# Reshaping a helical minibinder against a Clostridia nucleotidyltransferase domain protein

The target is a nucleotidyltransferase domain-containing protein from a Clostridia bacterium. The site is largely helical and runs out to its C-terminal tail.

Target sequence: MCYNGFSHTGITSGGGIIMQEIARQYGLKLIVLFGSYGTEHFKAGDSDIDLALLSHTPLTEQQYLALLAAFSRYFGYSKIDLVDLRKASGLLKYQIATQGRLLYEEQEGDFLRYSLYCFRYYYDTAKFRRERQAFLAQQLEELAHEQD

Starting minibinder: QTPFEIFLREEIKERRSILSDTGGDMKEIIQHINETKNPKKKERFENLLIEFIEFYAEVAAKLKEALRMLQ

Backbone model:
């Protein structure tokens, strides 16, 4: 039953069914592969397989360990690193959203919507950013023109 | 180009412009620090420089990540 995803493209057609079963068992909305796996920088035996997960409810420690075992069996590989997207930094969320490779989504389009949402949050300060810049420039102008 | 790539390129352009303007202001503040004789006014320029540096770093960090994404 365990399936190895070490193809040239990194993902095979059979992985979708097994990923769906894992996701349903543990209440996952998204499973996203990131990091070096499937690239020329992956060093078998040394590198981790990095997976980002989004769940309906926060994962317990028991669920985390069970997921490690399930993914280890799926990939045939022991060094699995799981990132909980709920707890990931804004930068890491953004990187996963833009560079990650989708392994499972609960509903079609979930990963795209999550990616655009994370991207908007990471950069959705343009108006506020310009207001902050203008405020700082005004502070400089006022101080520079004060009588000594 | 994908819509995401178009958005990143626009963010890069905007952030580069902000960094250029902010960098110019930081140079002006440094000149004021060097020229101002009043110790309290000098300290106010120094504190303002810290705020400019913090803003510059925040904008630059996201610019760096956007550039990495397009590679």
């Amino acid at each position: 039953m365990c399936y190895n995803g070490f193809s040239h493209t990194g993902i095979t057609s059979g992985g979708g069914i097994i990923m769906q079963e894992i996701a349903r068992q543990y209440g996952l909305k998204l499973i996203v592969l990131f990091g070096s796996y499937g690239t020329e920088h992956f060093k078998a035996g040394d590198s981790d397989i990095d997976l980002a997960l989004l769940s309906h409810t926060p994962l317990t420690e028991q669920q985390y360990l069970a997921l490690l075992a399930a993914f280890s069996r799926y990939f045939g590989y022991s060094k699995i690193d799981l990132v909980d997207l709920r707890k990931a930094s804004g930068l890491l969320k953004y990187q996963i959203a833009t560079q990650g490779r989708l392994l499972y989504e609960e509903q079609e389009g979930d990963f795209l919507r999550y990616s655009l949402y994370c991207f908007r949050y990471y950069y959705d300060t343009a108006k506020f950013r310009r207001e902050r810049q203008a405020f700082l420039a005004q502070q400089l102008e006022e101080l520079a023109h004060e009588q000594d | 180009q994908t819509p995401f790539e178009i958005f990143l390129r626009e963010e890069i352009k905007e952030r580069r412009s902000i960094l250029s303007d902010t960098g110019g202001d930081m140079k002006e503040i440094i000149q004021h620090i060097n020229e101002t004789k009043n110790p309290k006014k000098k300290e106010r320029f120094e504190n303002l420089l810290i705020e400019f540096i913090e803003f510059y770093a925040e904008v630059a960090a996201k610019l760096k990540e956007a550039l990495r994404m397009l590679q």

One end of the site presents Leu91, Tyr94 and Tyr122, the middle carries Arg129, Arg130 and Arg132, and the far end offers Leu136, Leu140 and Leu143 before an acidic tail. The binder lays two helices along it and has 71 residues, so any higher number below belongs to the target.

Every structure and every statement about binding here comes from computation, not experiment. Each round alters the reference, meaning the best design so far, and its changes are carried forward only if they improve on it.

## Helix 2 and its neighbours

Round 1 makes K62Y and E65L in helix 2, and predicted affinity is about unchanged. Tyr62 reaches the target's Leu91, whereas Lys62 has no steady partner, but Leu65 only grazes the leucine that Glu65 rests against. The Glu11 salt bridge to Arg129 also goes, so gains and losses may cancel.

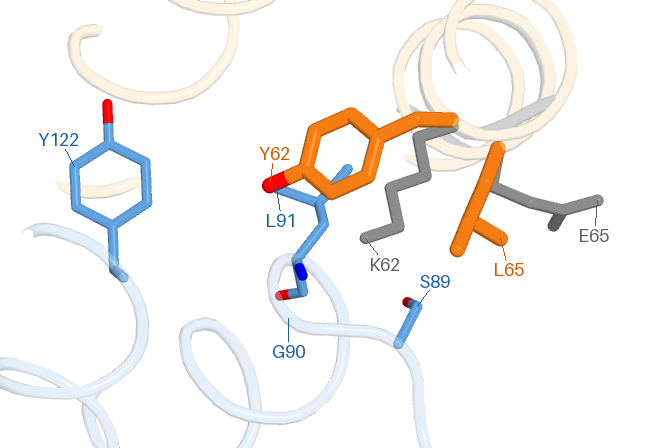
K62Y and E65L near Ser89, Leu91 and Tyr122, with old side chains gray, new ones orange and target residues blue. Here and below, any dashes link polar atoms that lie close in one sampled model; some don't hold up in repeat predictions, and the text doesn't count them.

Round 2 tries R44Y and F55Y, also in helix 2, and the design ranks far worse, with no reliable placement on the target. In the reference, Arg44 lies on Leu143 and pairs with Glu146, while Phe55 sits among Arg129, Arg132, Gln133 and Leu136. Either the missing charge or an extra hydroxyl in a crowded spot could be responsible.

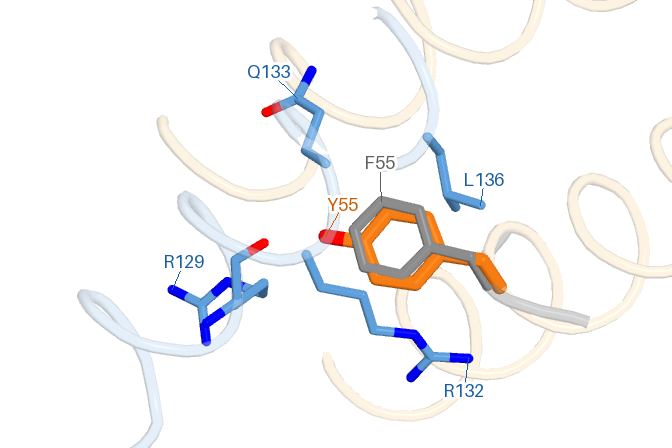
F55Y laid onto the earlier pose, beside Arg129, Arg132, Gln133 and Leu136.

With H32N in helix 1 and E65D in helix 2, round 3 ranks about level. Asn32 gives up the histidine's contact with Ala144, and Asp65 trades Leu91 for Tyr94 and a hydrogen bond to Tyr122. Both positions appear to have some latitude.

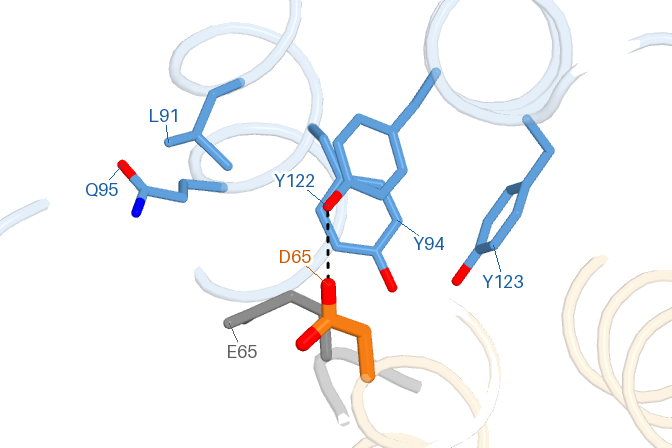
E65D with Leu91, Tyr94, Tyr122 and Tyr123.

Round 4 combines R16E in helix 1 with K62L, and predicted affinity rises. Residue 16 has no lasting target contact in either form, but Leu62 now lies against Arg129. Binder Leu8 gains Leu91 and Glu11 gains Tyr122, while Glu11 and Glu14 lose their salt bridges to Arg129. Leucine plausibly suits the arginine's aliphatic stem, and both changes reduce positive charge facing a basic site, though neither can be credited alone. This becomes the reference.

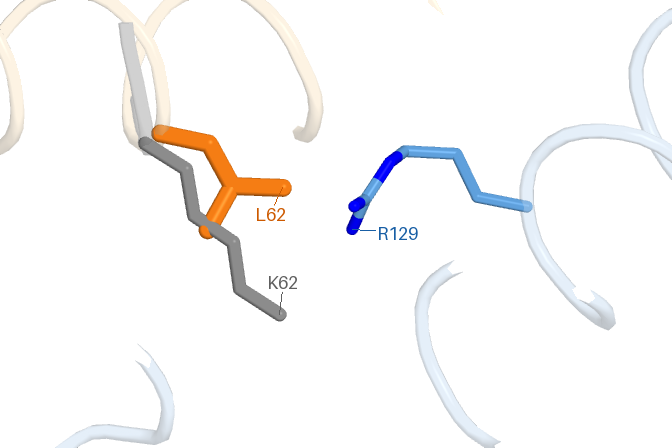
K62L beside Arg129.

## The two ends of the interface

E28D in helix 1 and L48E in helix 2, in round 5, give a much poorer predicted binder whose position cannot be modelled with confidence. Glu28 and Leu48 both cover Leu140 in the reference, and Leu48 also meets Gln139. Shortening one and charging the other probably leaves this nonpolar patch badly matched.

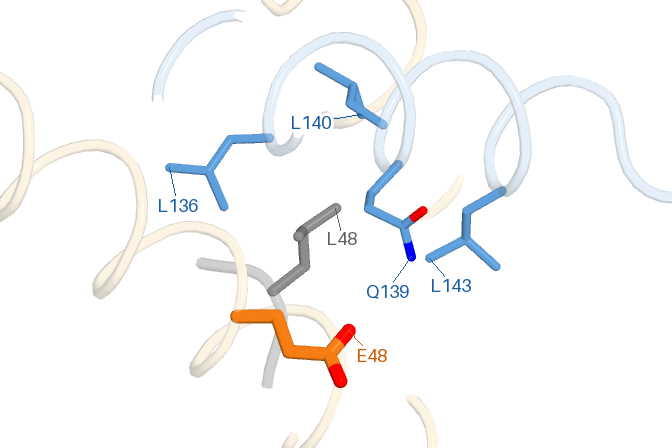
L48E laid onto the earlier pose, by Leu136, Gln139, Leu140 and Leu143.

Round 6 pairs F7W in helix 1 with K41A in helix 2, and predicted affinity falls sharply, leaving no dependable pose. The reference's Phe7 nestles among Leu91, Tyr94 and Tyr122, where tryptophan may be too large. Lys41 hydrogen-bonds to the backbone of Leu143 and Glu146 and pairs with Asp148, which alanine cannot do.

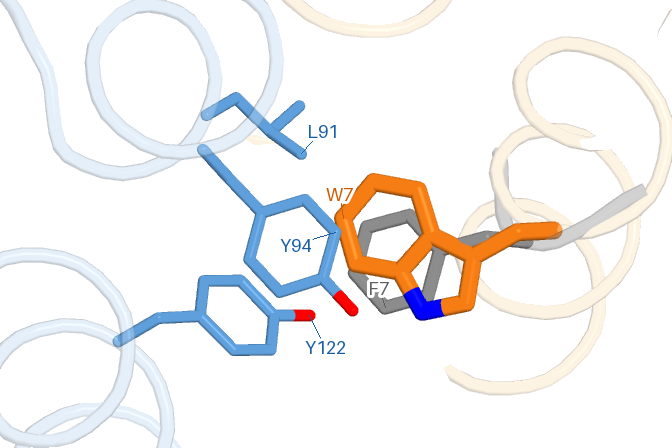
F7W laid onto the earlier pose, among Leu91, Tyr94 and Tyr122.

In round 7, L8W and D21S in helix 1 are predicted to diminish binding. Trp8 contacts Tyr123 in place of Leu91, and Ser21 hydrogen-bonds to Gln133, which Asp21 only brushes. However, binder Phe4 leaves Tyr94, Gln95 and Gln99 for Phe119. The bulky indole may push the start of the helix out of its seat.

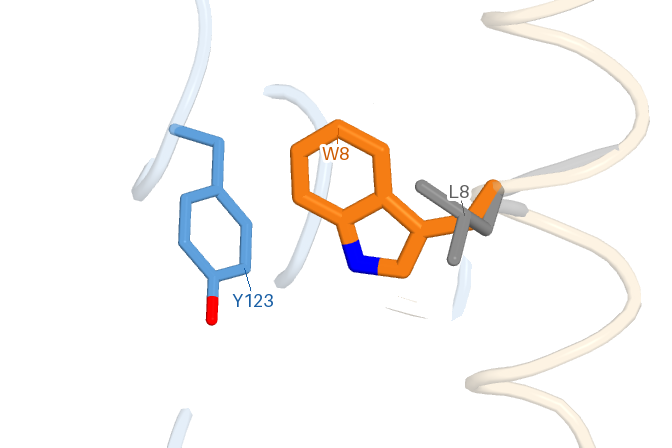
L8W beside Tyr123.

Round 8 brings I29L in helix 1 and R44H, and the variant is expected to be a much weaker binder, with its docking left uncertain. The reference's Ile29 rests on Leu140, and leucine would alter that fit. Histidine, like tyrosine earlier, lacks the arginine's reach and dependable charge for pairing with Glu146.

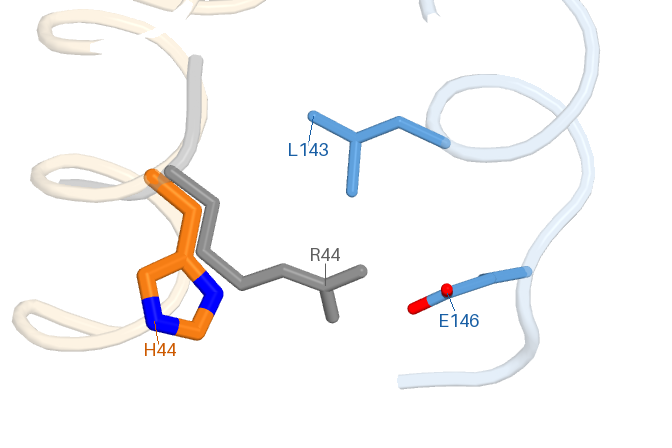
R44H laid onto the earlier pose, near Leu143 and Glu146.

## The arginine-rich middle and its flanks

Round 9 introduces E14Q in helix 1 and V59K in helix 2, and ranks far worse, without a credible bound arrangement. Glu14 pairs with Arg130 in the reference, and Val59 lies against Arg129. Removing an acid and adding a base here probably sets up repulsion.

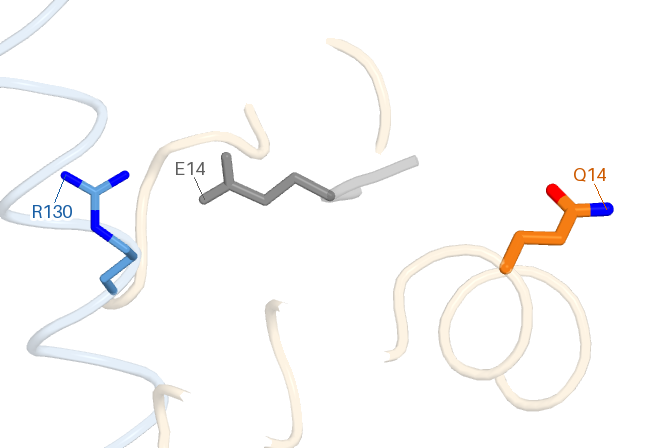
E14Q laid onto the earlier pose, opposite Arg130.

R15N in helix 1 and F52Y in helix 2 leave predicted affinity much the same in round 10. Asn15 hydrogen-bonds to Arg129, replacing a clash of like charges, and Glu11 regains its salt bridge there. Tyr52 keeps Leu136 and bonds to the backbone of Leu136 and Ala137, but lets go of Leu140. Binder Leu8 and Phe45 also lose packing, perhaps offsetting the polar gains.

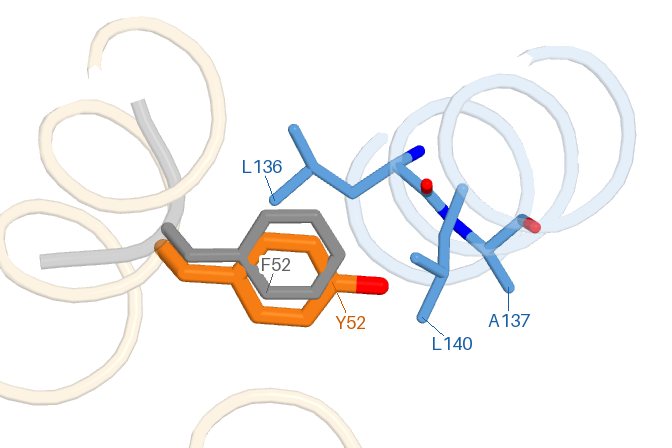
F52Y with Leu136, Ala137 and Leu140.

Round 11 makes R15Y and D25S in helix 1, which together are predicted to boost binding. Tyr15 only skims Leu91 and Arg129, Ser25 touches Leu140 more lightly than Asp25, and Leu8 loses Leu91, so the contacts do not explain the gain. Relief of repulsion from Arg129 may help, although asparagine offers that too, without a net benefit in its pairing. The reference takes both changes.

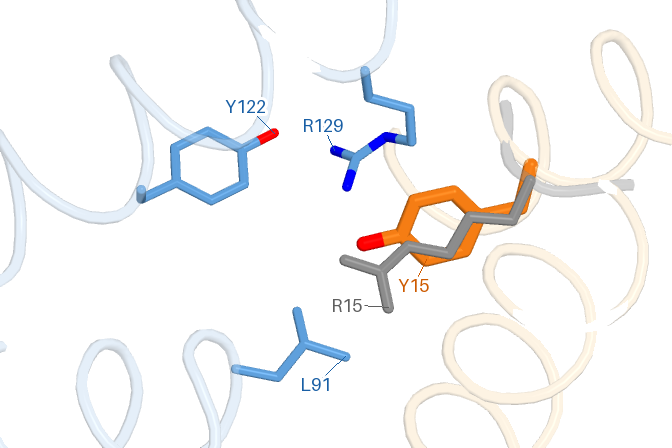
R15Y near Leu91, Tyr122 and Arg129.

## Packing along both helices

After F7L and E11L in helix 1, in round 12, predicted affinity falls steeply. Leu7 abandons Leu91, Tyr94 and Tyr122 and just grazes Phe119. Leu11 still lies on Tyr122 but cannot make the glutamate's hydrogen bond. New contacts near Ala126 and Arg130, with losses along helix 2, suggest that the binder slips without these anchors.

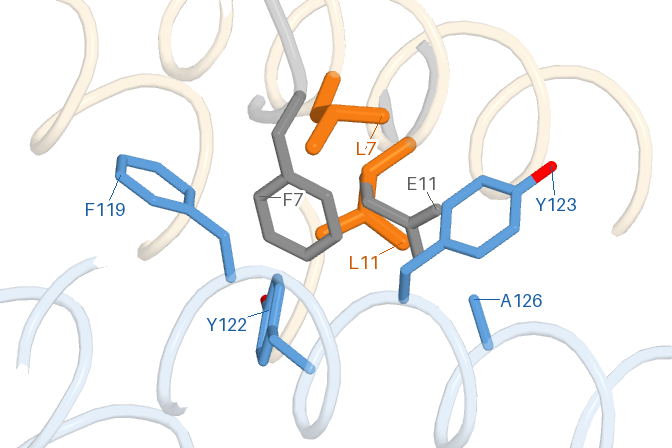
F7L and E11L with Phe119, Tyr122, Tyr123 and Ala126.

Round 13, with E14R and L48F, yields a far poorer predicted binder that finds no convincing pose. Arginine would put a like charge opposite Arg130, and phenylalanine may overfill the space Leu48 occupies against Gln139 and Leu140.

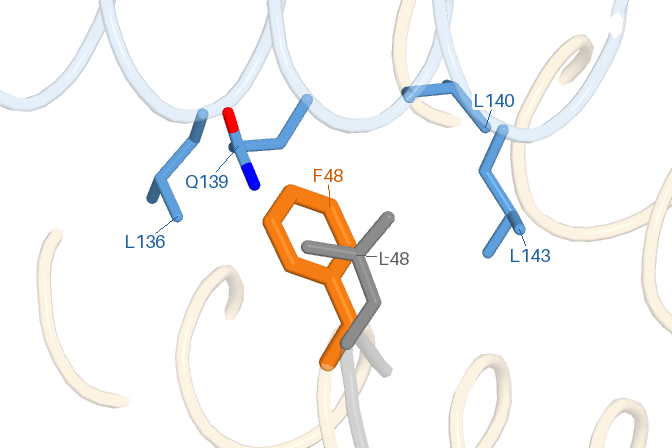
L48F laid onto the earlier pose, by Leu136, Gln139, Leu140 and Leu143.

Round 14 changes helix 2 with F55Q and M69Y, and ranks worse. Gln55 holds Gln133 and Leu136 but loses the ring's packing on Arg129 and Arg132. Tyr69 makes only glancing contact where flexible Met69 fits against Leu91, Leu92 and Gln95. A new salt bridge from Glu54 to Arg132 apparently does not compensate.

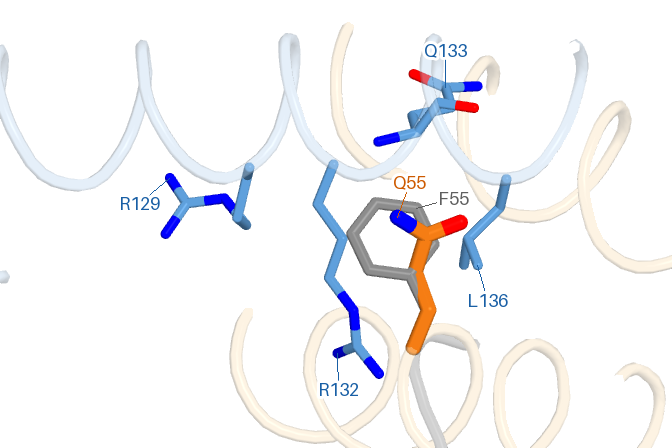
F55Q among Arg129, Arg132, Gln133 and Leu136.

In round 15, E14V and H32F in helix 1 are expected to make a much weaker binder, and its placement is unresolved. His32 only brushes Leu140 and Ala144 in this reference, while valine removes the pairing with Arg130. Every replacement of Glu14 accompanies a large drop, which implicates the acid, although it is never changed alone.

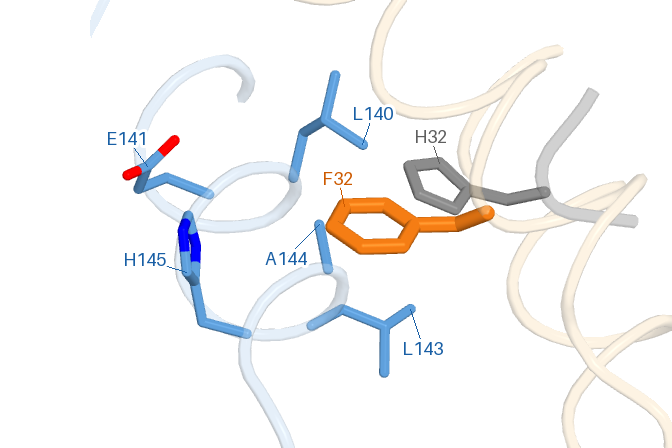
H32F laid onto the earlier pose, near Leu140, Leu143 and Ala144.

F4M in helix 1 and F52V make round 16 a poorer predicted binder. Met4 keeps the ring's partners, Tyr94, Gln95 and Gln99, though perhaps less snugly. Val52 retains Leu136 but not Leu140, and binder Met69 loses Leu92.

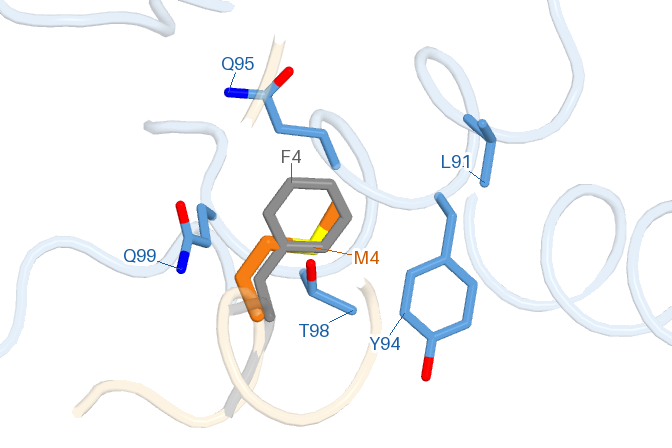
F4M with Leu91, Tyr94, Gln95, Thr98 and Gln99.

Round 17 combines K27A in helix 1 with F52I, and the design is expected to be a stronger binder. Residue 27 stays clear of the target, though alanine favors a helix and removes a positive charge. Ile52, like valine, keeps Leu136 without Leu140, so losing Leu140 cannot alone explain the previous round. Elsewhere, Tyr15 gains a hydrogen bond to Tyr122 and Met69 loses Gln95. Isoleucine may fit better, but its share is unresolved. Both changes are kept.

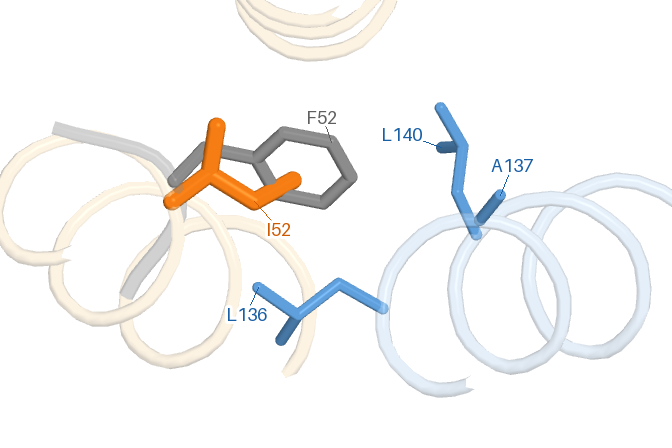
F52I beside Leu136, Ala137 and Leu140.

## The whole interface

The design from round 17 is the overall best. It carries R15Y, R16E, D25S, K27A, F52I and K62L, ranks far better than the start, and has a confidently predicted interface.

Final minibinder: QTPFEIFLREEIKEYESILSDTGGSMAEIIQHINETKNPKKKERFENLLIEIIEFYAEVAALLKEALRMLQ

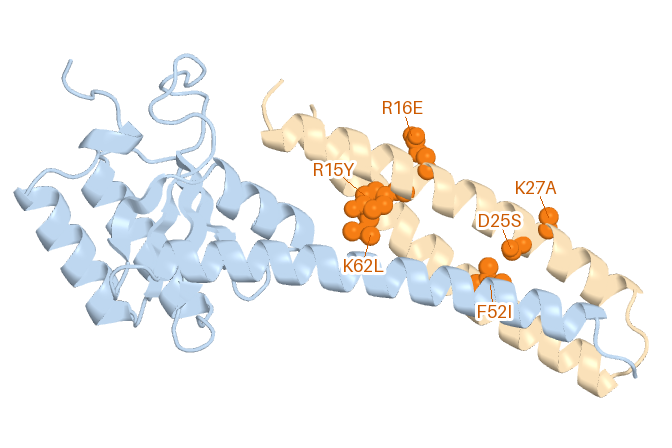
The final complex, with the target pale blue, the binder pale orange and side chains that differ from the start as orange spheres.

Because changes come in pairs, preferences at single positions remain inferences. At the Leu91, Tyr94 and Tyr122 end, the predictions favor phenylalanine at binder positions 4 and 7, hydrogen bonds from Glu11 and Tyr15, and a flexible Met69. In the basic middle, they favor an acid at 14 facing Arg130, with Phe55, Val59 and Leu62 packed against Arg129.

Toward the tail, they favor medium aliphatic side chains at 29, 48 and 52 over Leu136 and Leu140, and long basic ones at 41 and 44 to reach Asp148 and Glu146. They disfavor added positive charge near the target's arginines, an acid at 48, and extra bulk at 7, 8, 48 or 55.